Side-chain changes in a nanobody against a Nocardiopsis cupin

The target is a quercetin dioxygenase-like cupin family protein from Nocardiopsis.

Target sequence: MADFATTDARVEFDHGHTEAVHLGGQFLNRMTLEPGWRWSEHMGAEAGTDLCMRTHTCLGMEGTLAFRTADGEEQRVGPGQVAFIPPGHDAWVEGDEPAVIVEWSMDR

Starting nanobody, numbered sequentially along the chain: QVQLQESGGGLVQAGGSLRLSCAASGSGSVILLMGWYRQAPGKQRELVAHSLRRGSTDYADSVKGRFTISRDNAKNTVYLQMNSLKPEDTAVYYCNADFLMRYGGNYDYWGQGTQVTVSS

All structures and binding outcomes described here are computed predictions, not measurements.

The first variant changes binder Asn106 to Gly in CDR3, and predicted binding is weaker. In the parent, the asparagine rests against target Phe27, hydrogen bonds to target Asn29, and shares a backbone hydrogen bond with target Arg54. The variant cannot be placed reliably, but losing the amide side chain is a plausible cause. The starting design remains the parent.

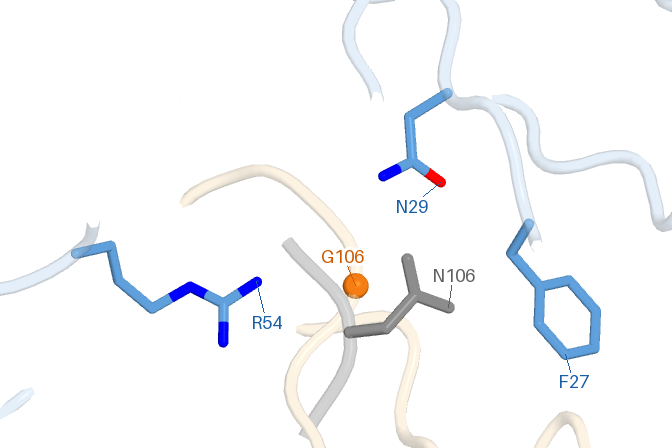
Asn106 to Gly, with the old side chain in gray, the new residue in orange, and target Phe27, Asn29 and Arg54 in blue. Dashes in these pictures mark polar contacts in a single prediction; a bond that most other predictions lack is treated as absent in the text.

Changing Leu33 to Phe in CDR1 leaves predicted affinity about level. Either hydrophobic side chain lies against target Phe27, while binder Asn106 loses its contact with that ring. The aromatic replacement offers no evident advantage and is not kept.

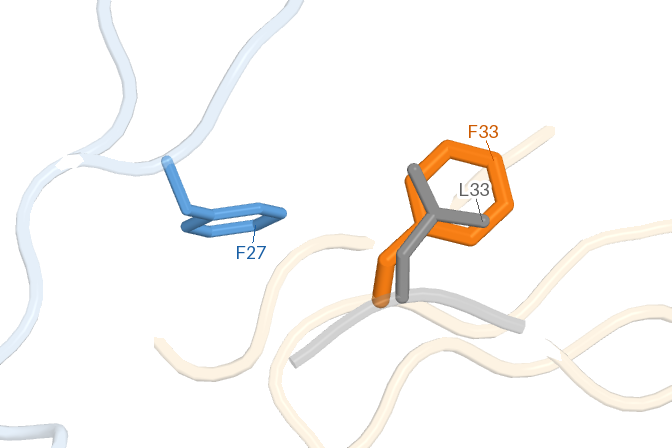
Leu33 to Phe, beside target Phe27.

Arg102 to Gly in CDR3 also makes little difference to the prediction. The arginine touches target Val11 and Phe13 and forms a salt bridge with Glu46, whereas glycine makes a backbone hydrogen bond to target Thr18. Neighbouring binder Tyr103 gains packing against target Met31, Trp37 and Trp39, which may offset the loss. The parent keeps arginine.

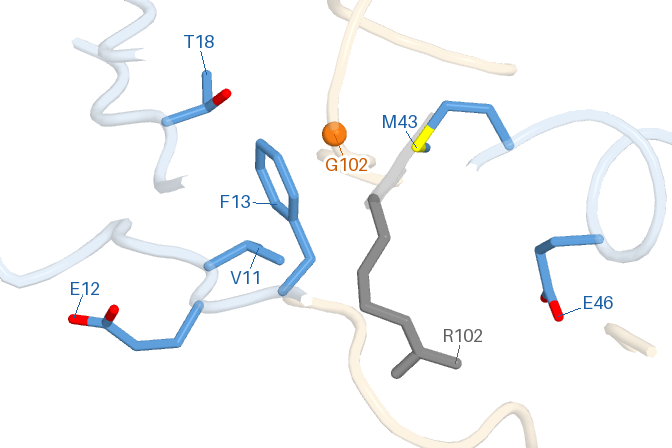
Arg102 to Gly, with target Val11, Phe13, Thr18 and Glu46.

A variant combining Tyr103 to Ile and Tyr107 to Glu, both in CDR3, comes out ahead in the prediction. Isoleucine still packs against target Glu46 and Ala47, though the contact with Met43 and the backbone hydrogen bond to Trp39 disappear. At position 107, simple packing against target Arg54 becomes a salt bridge. This charge pairing is an attractive explanation, but neither change is tested alone. Both pass into the new parent.

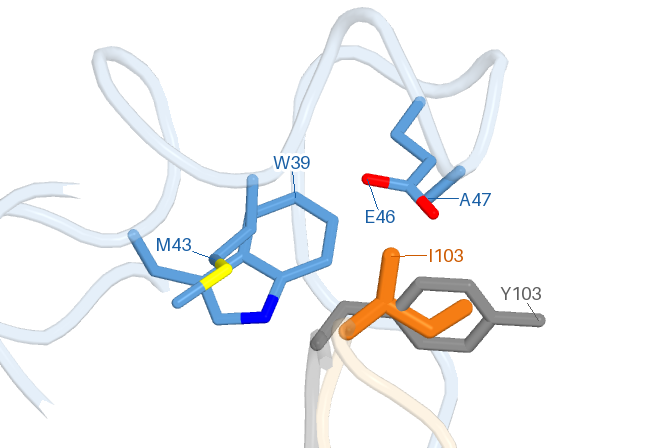
Tyr103 to Ile, with target Trp39, Met43, Glu46 and Ala47.

With Leu32 to Tyr in CDR1 and Asn106 to Ser in CDR3, predicted affinity falls sharply. The parent's leucine sits against target Ala20 and Phe27, and its asparagine hydrogen bonds to target Asn29. Tyrosine may be too large for the first site, or serine too short for the second, but no dependable pose is available to check either idea. Both changes are dropped.

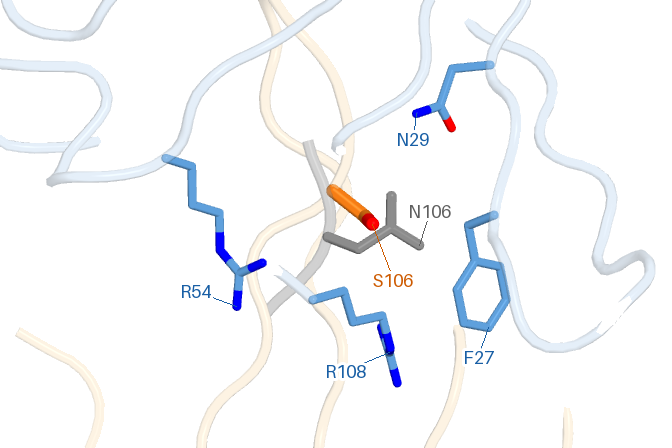
Asn106 to Ser, with target Phe27, Asn29, Arg54 and Arg108.

Gly104 to Leu in CDR3 is predicted to destabilize the complex greatly. The glycine only grazes target Arg54, and the variant's placement is uncertain. The loop may need the small size or backbone freedom of glycine, which stays in the parent.

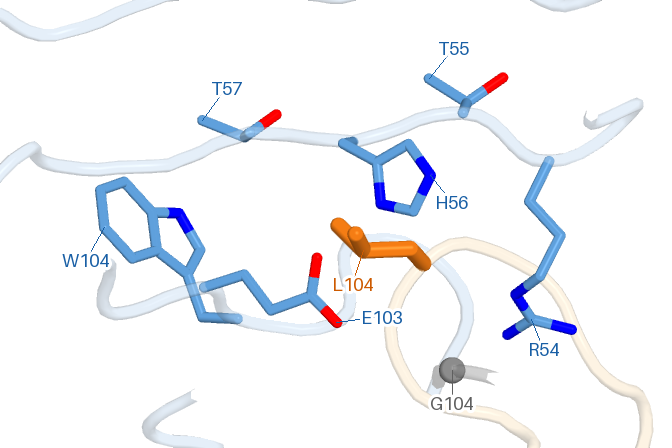
Gly104 to Leu, laid onto the parent's pose, with target Arg54, His56, Glu103 and Trp104.

Predicted binding is essentially unchanged by Ile31 to Val in CDR1. Neither residue holds a lasting contact with the target, which fits the tolerance for losing a methyl group. Isoleucine is retained.

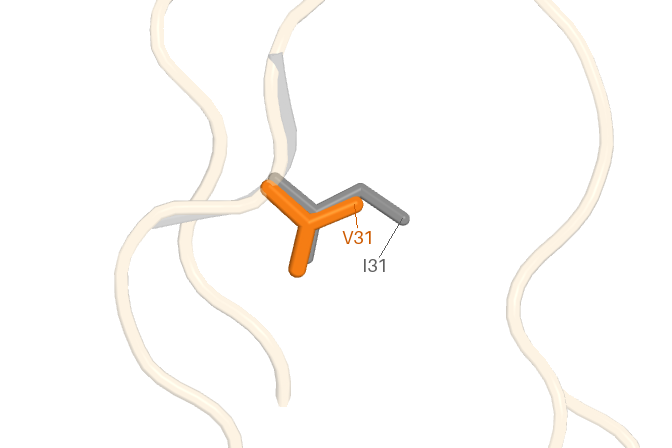
Ile31 to Val, with no target residue near enough to be drawn.

The variant carrying Gly28 to Met in CDR1 and Ile103 to Leu in CDR3 is expected to be a much weaker binder. In the parent, Gly28 brushes target Val11, and Ile103 lies against target Glu46 and Ala47. The variant has no trustworthy pose, and the effect of added bulk at 28 cannot be separated from that of altered branching at 103. Neither change is kept.

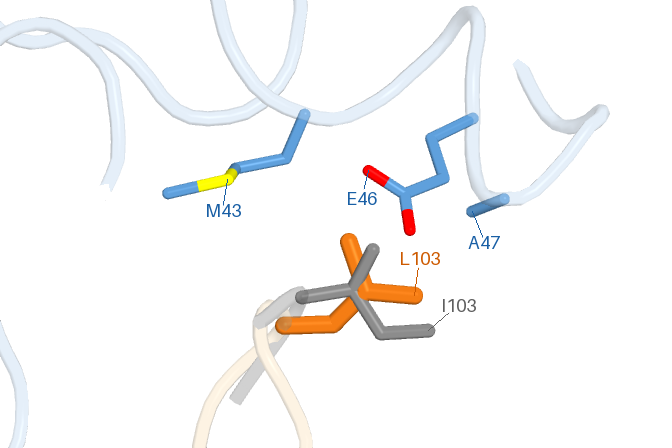
Ile103 to Leu, with target Met43, Glu46 and Ala47.

On changing Asp98 to Asn in CDR3, predicted affinity rises. The aspartate forms a salt bridge with target Arg108, while the similarly sized, neutral asparagine packs against target Phe27. Binder Leu32 and Leu52 also gain contact with target Asp8, and binder Leu33 with target His22. An uncharged group may be easier to bury beside an aromatic ring, enough to outweigh a lost salt bridge. This variant becomes the parent.

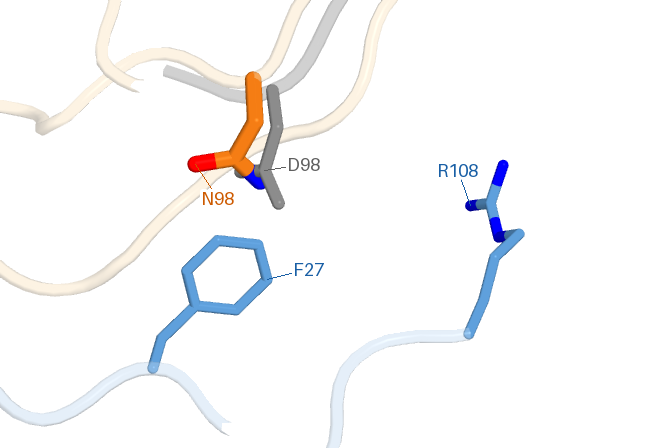
Asp98 to Asn, with target Phe27 and Arg108.

Leu52 to Tyr in CDR2, together with Asn98 to Trp in CDR3, comes out about even in the prediction. Tryptophan keeps the contact with target Phe27 and reaches Asp107, hydrogen bonding to its backbone. Tyrosine stays on target His22 but loses Asp8, and binder Leu32 and Leu33 give up some packing. Gains and losses may cancel, and the parent stands.

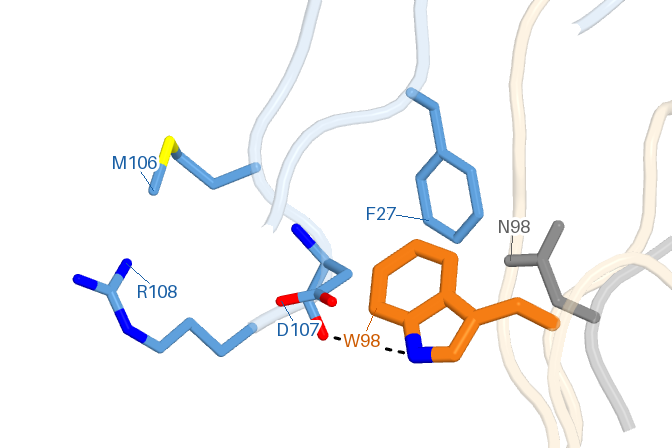
Asn98 to Trp, with target Phe27, Met106, Asp107 and Arg108.

Asn106 to Trp in CDR3 makes predicted binding far weaker. The indole spreads across target Phe27, Leu28, Asn29, Trp104 and Ser105, but the hydrogen bond to Asn29 is gone, as is some CDR1 packing. Since glycine also does poorly here, the site appears to prefer a modest polar side chain that can make this bond. Asparagine stays.

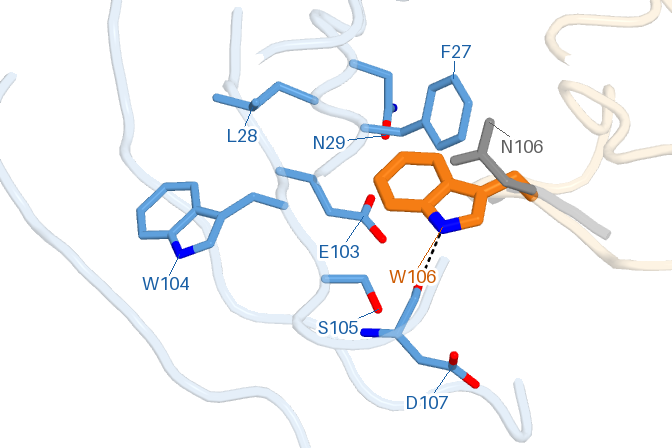
Asn106 to Trp, with target Phe27, Leu28, Asn29, Trp104 and Ser105.

Pairing His50 to Asn with Leu52 to Arg in CDR2 leaves predicted affinity much as it was. Position 50 loses its marginal touch on target His22, while the arginine packs against that histidine and hydrogen bonds to it. Binder Arg53 gains a salt bridge with target Asp8, but binder Leu32 loses contact with target Asp8 and Ala9. The pair is not carried forward.

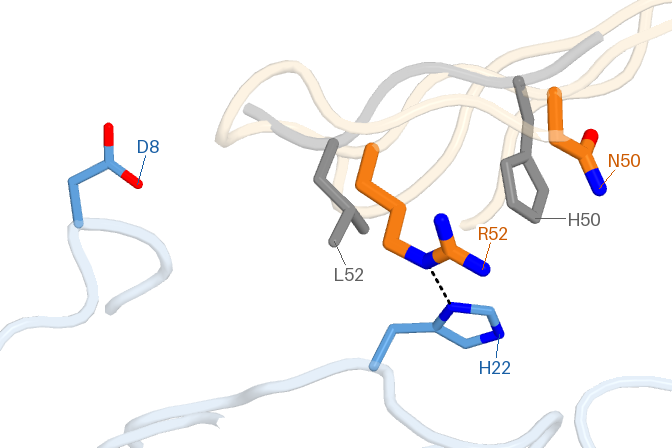
Leu52 to Arg and His50 to Asn, with target Asp8 and His22.

A variant with Val30 to Leu in CDR1 and Gly105 to Ile in CDR3 comes out far behind in the prediction. Valine contacts target Ala9 and Val11, whereas leucine keeps only Ala9. Isoleucine presses against target Arg54, which the glycine scarcely reaches. A poorer fit at 30 or a restricted backbone at 105 could be responsible, and both changes are set aside.

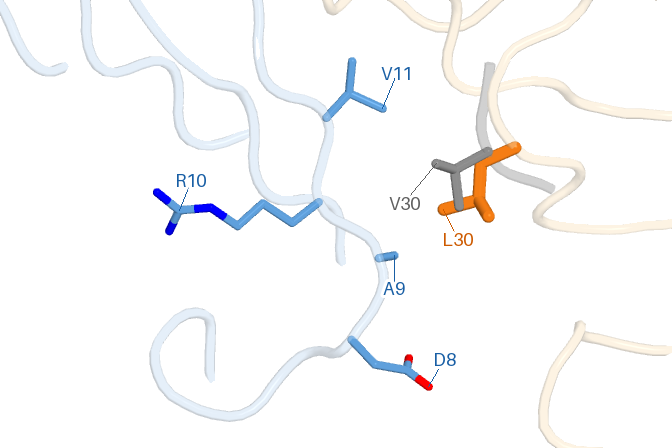
Val30 to Leu, with target Asp8, Ala9, Arg10 and Val11.

Leu52 to Thr in CDR2 is predicted to stabilize the complex. Leucine touches target Asp8 and His22; threonine keeps only His22, which binder Leu32 now reaches too. A smaller, more polar residue may let the loops settle around the histidine. Elsewhere, binder Asp108 loses both a salt bridge with target Arg108 and an unfavorable approach to target Asp107, so the contacts point to no single cause. Thr52 joins the parent.

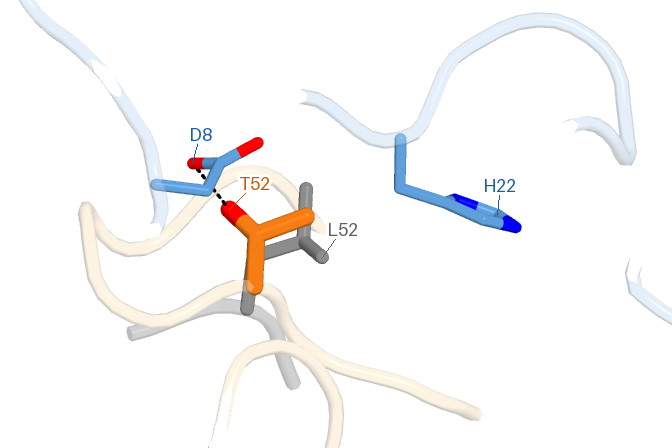
Leu52 to Thr, with target Asp8 and His22.

Predicted affinity falls steeply with Gly104 to Glu in CDR3. Where glycine hardly meets the target, glutamate packs against target Met31 and His56 and hydrogen bonds to Trp39 and His56. However, binder Leu32, Leu100 and Arg102 lose packing against target His22, Ala9 and Glu46, respectively. Taken with the leucine result, this suggests that a sizeable side chain at 104, charged or hydrophobic, disturbs how the loop sits. Glycine is retained.

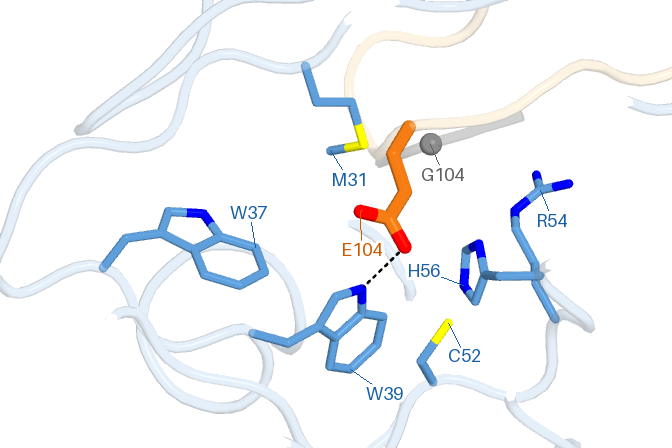
Gly104 to Glu, with target Met31, Trp39, Arg54 and His56.

Changing binder Arg54 to Ala in CDR2 along with Asn106 to Ser in CDR3 is expected to give a much weaker binder. Alanine loses the arginine's salt bridge with target Asp8 and its hydrogen bond to the backbone of Thr6. Serine gives up target Phe27 and Asn29 and only skims the target's own Arg54. Either loss could matter, and neither change is kept.

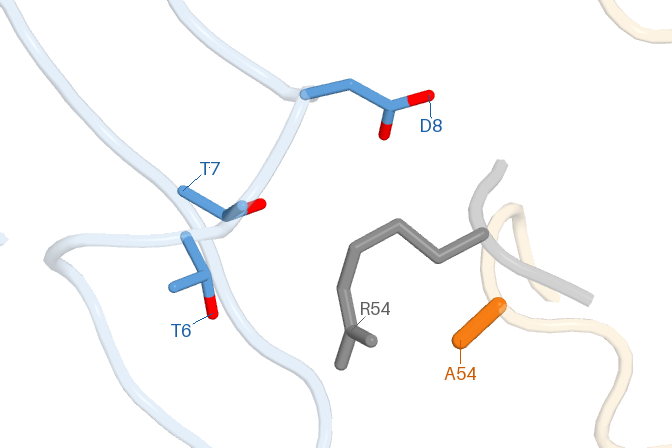
Binder Arg54 to Ala, with target Thr6, Thr7 and Asp8.

The best design overall carries Leu52 to Thr, Asp98 to Asn, Tyr103 to Ile and Tyr107 to Glu. Its predicted binding is far stronger than that of the starting nanobody, and its interface is modelled with confidence.

Final sequence: QVQLQESGGGLVQAGGSLRLSCAASGSGSVILLMGWYRQAPGKQRELVAHSTRRGSTDYADSVKGRFTISRDNAKNTVYLQMNSLKPEDTAVYYCNANFLMRIGGNEDYWGQGTQVTVSS

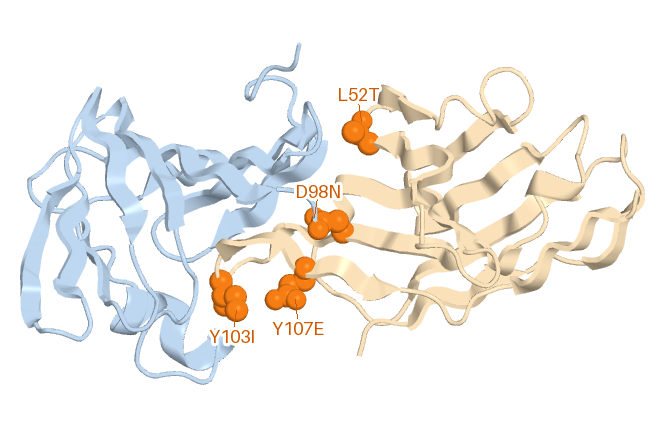
The whole final complex, with the target in pale blue, the binder in pale orange, and side chains that differ from the start as orange spheres.

Against this target, the predictions favor aliphatic side chains laid across the strands. Binder Val30, Leu32, Leu33 and Leu100 together cover target Ala9, Val11, Ala20, His22 and Phe27. Beside them, a small threonine at 52 suits target His22, and a neutral asparagine at 98 suits target Phe27. Polar contacts complete the interface: binder Asn106 bonds to target Asn29, binder Arg54 to target Thr6 and Asp8, and the binder's framework Tyr37 to target Arg108. Binder Ile103, against target Glu46 and Ala47, and binder Glu107 are favored as a pair, although Glu107 is not among the final design's main contacts. Binder Arg102 pairs with target Glu46 but appears replaceable in the starting design.

The predictions argue against replacing binder Gly104 with a sizeable residue, shrinking or enlarging Asn106, or restoring aspartate at 98. They also advise caution with extra bulk at binder positions 28, 30, 32 and 105, though each is tested only alongside another change. A side chain that touches more of the target can still lower predicted affinity, so the contacts that its neighbours lose deserve as much attention as those it gains.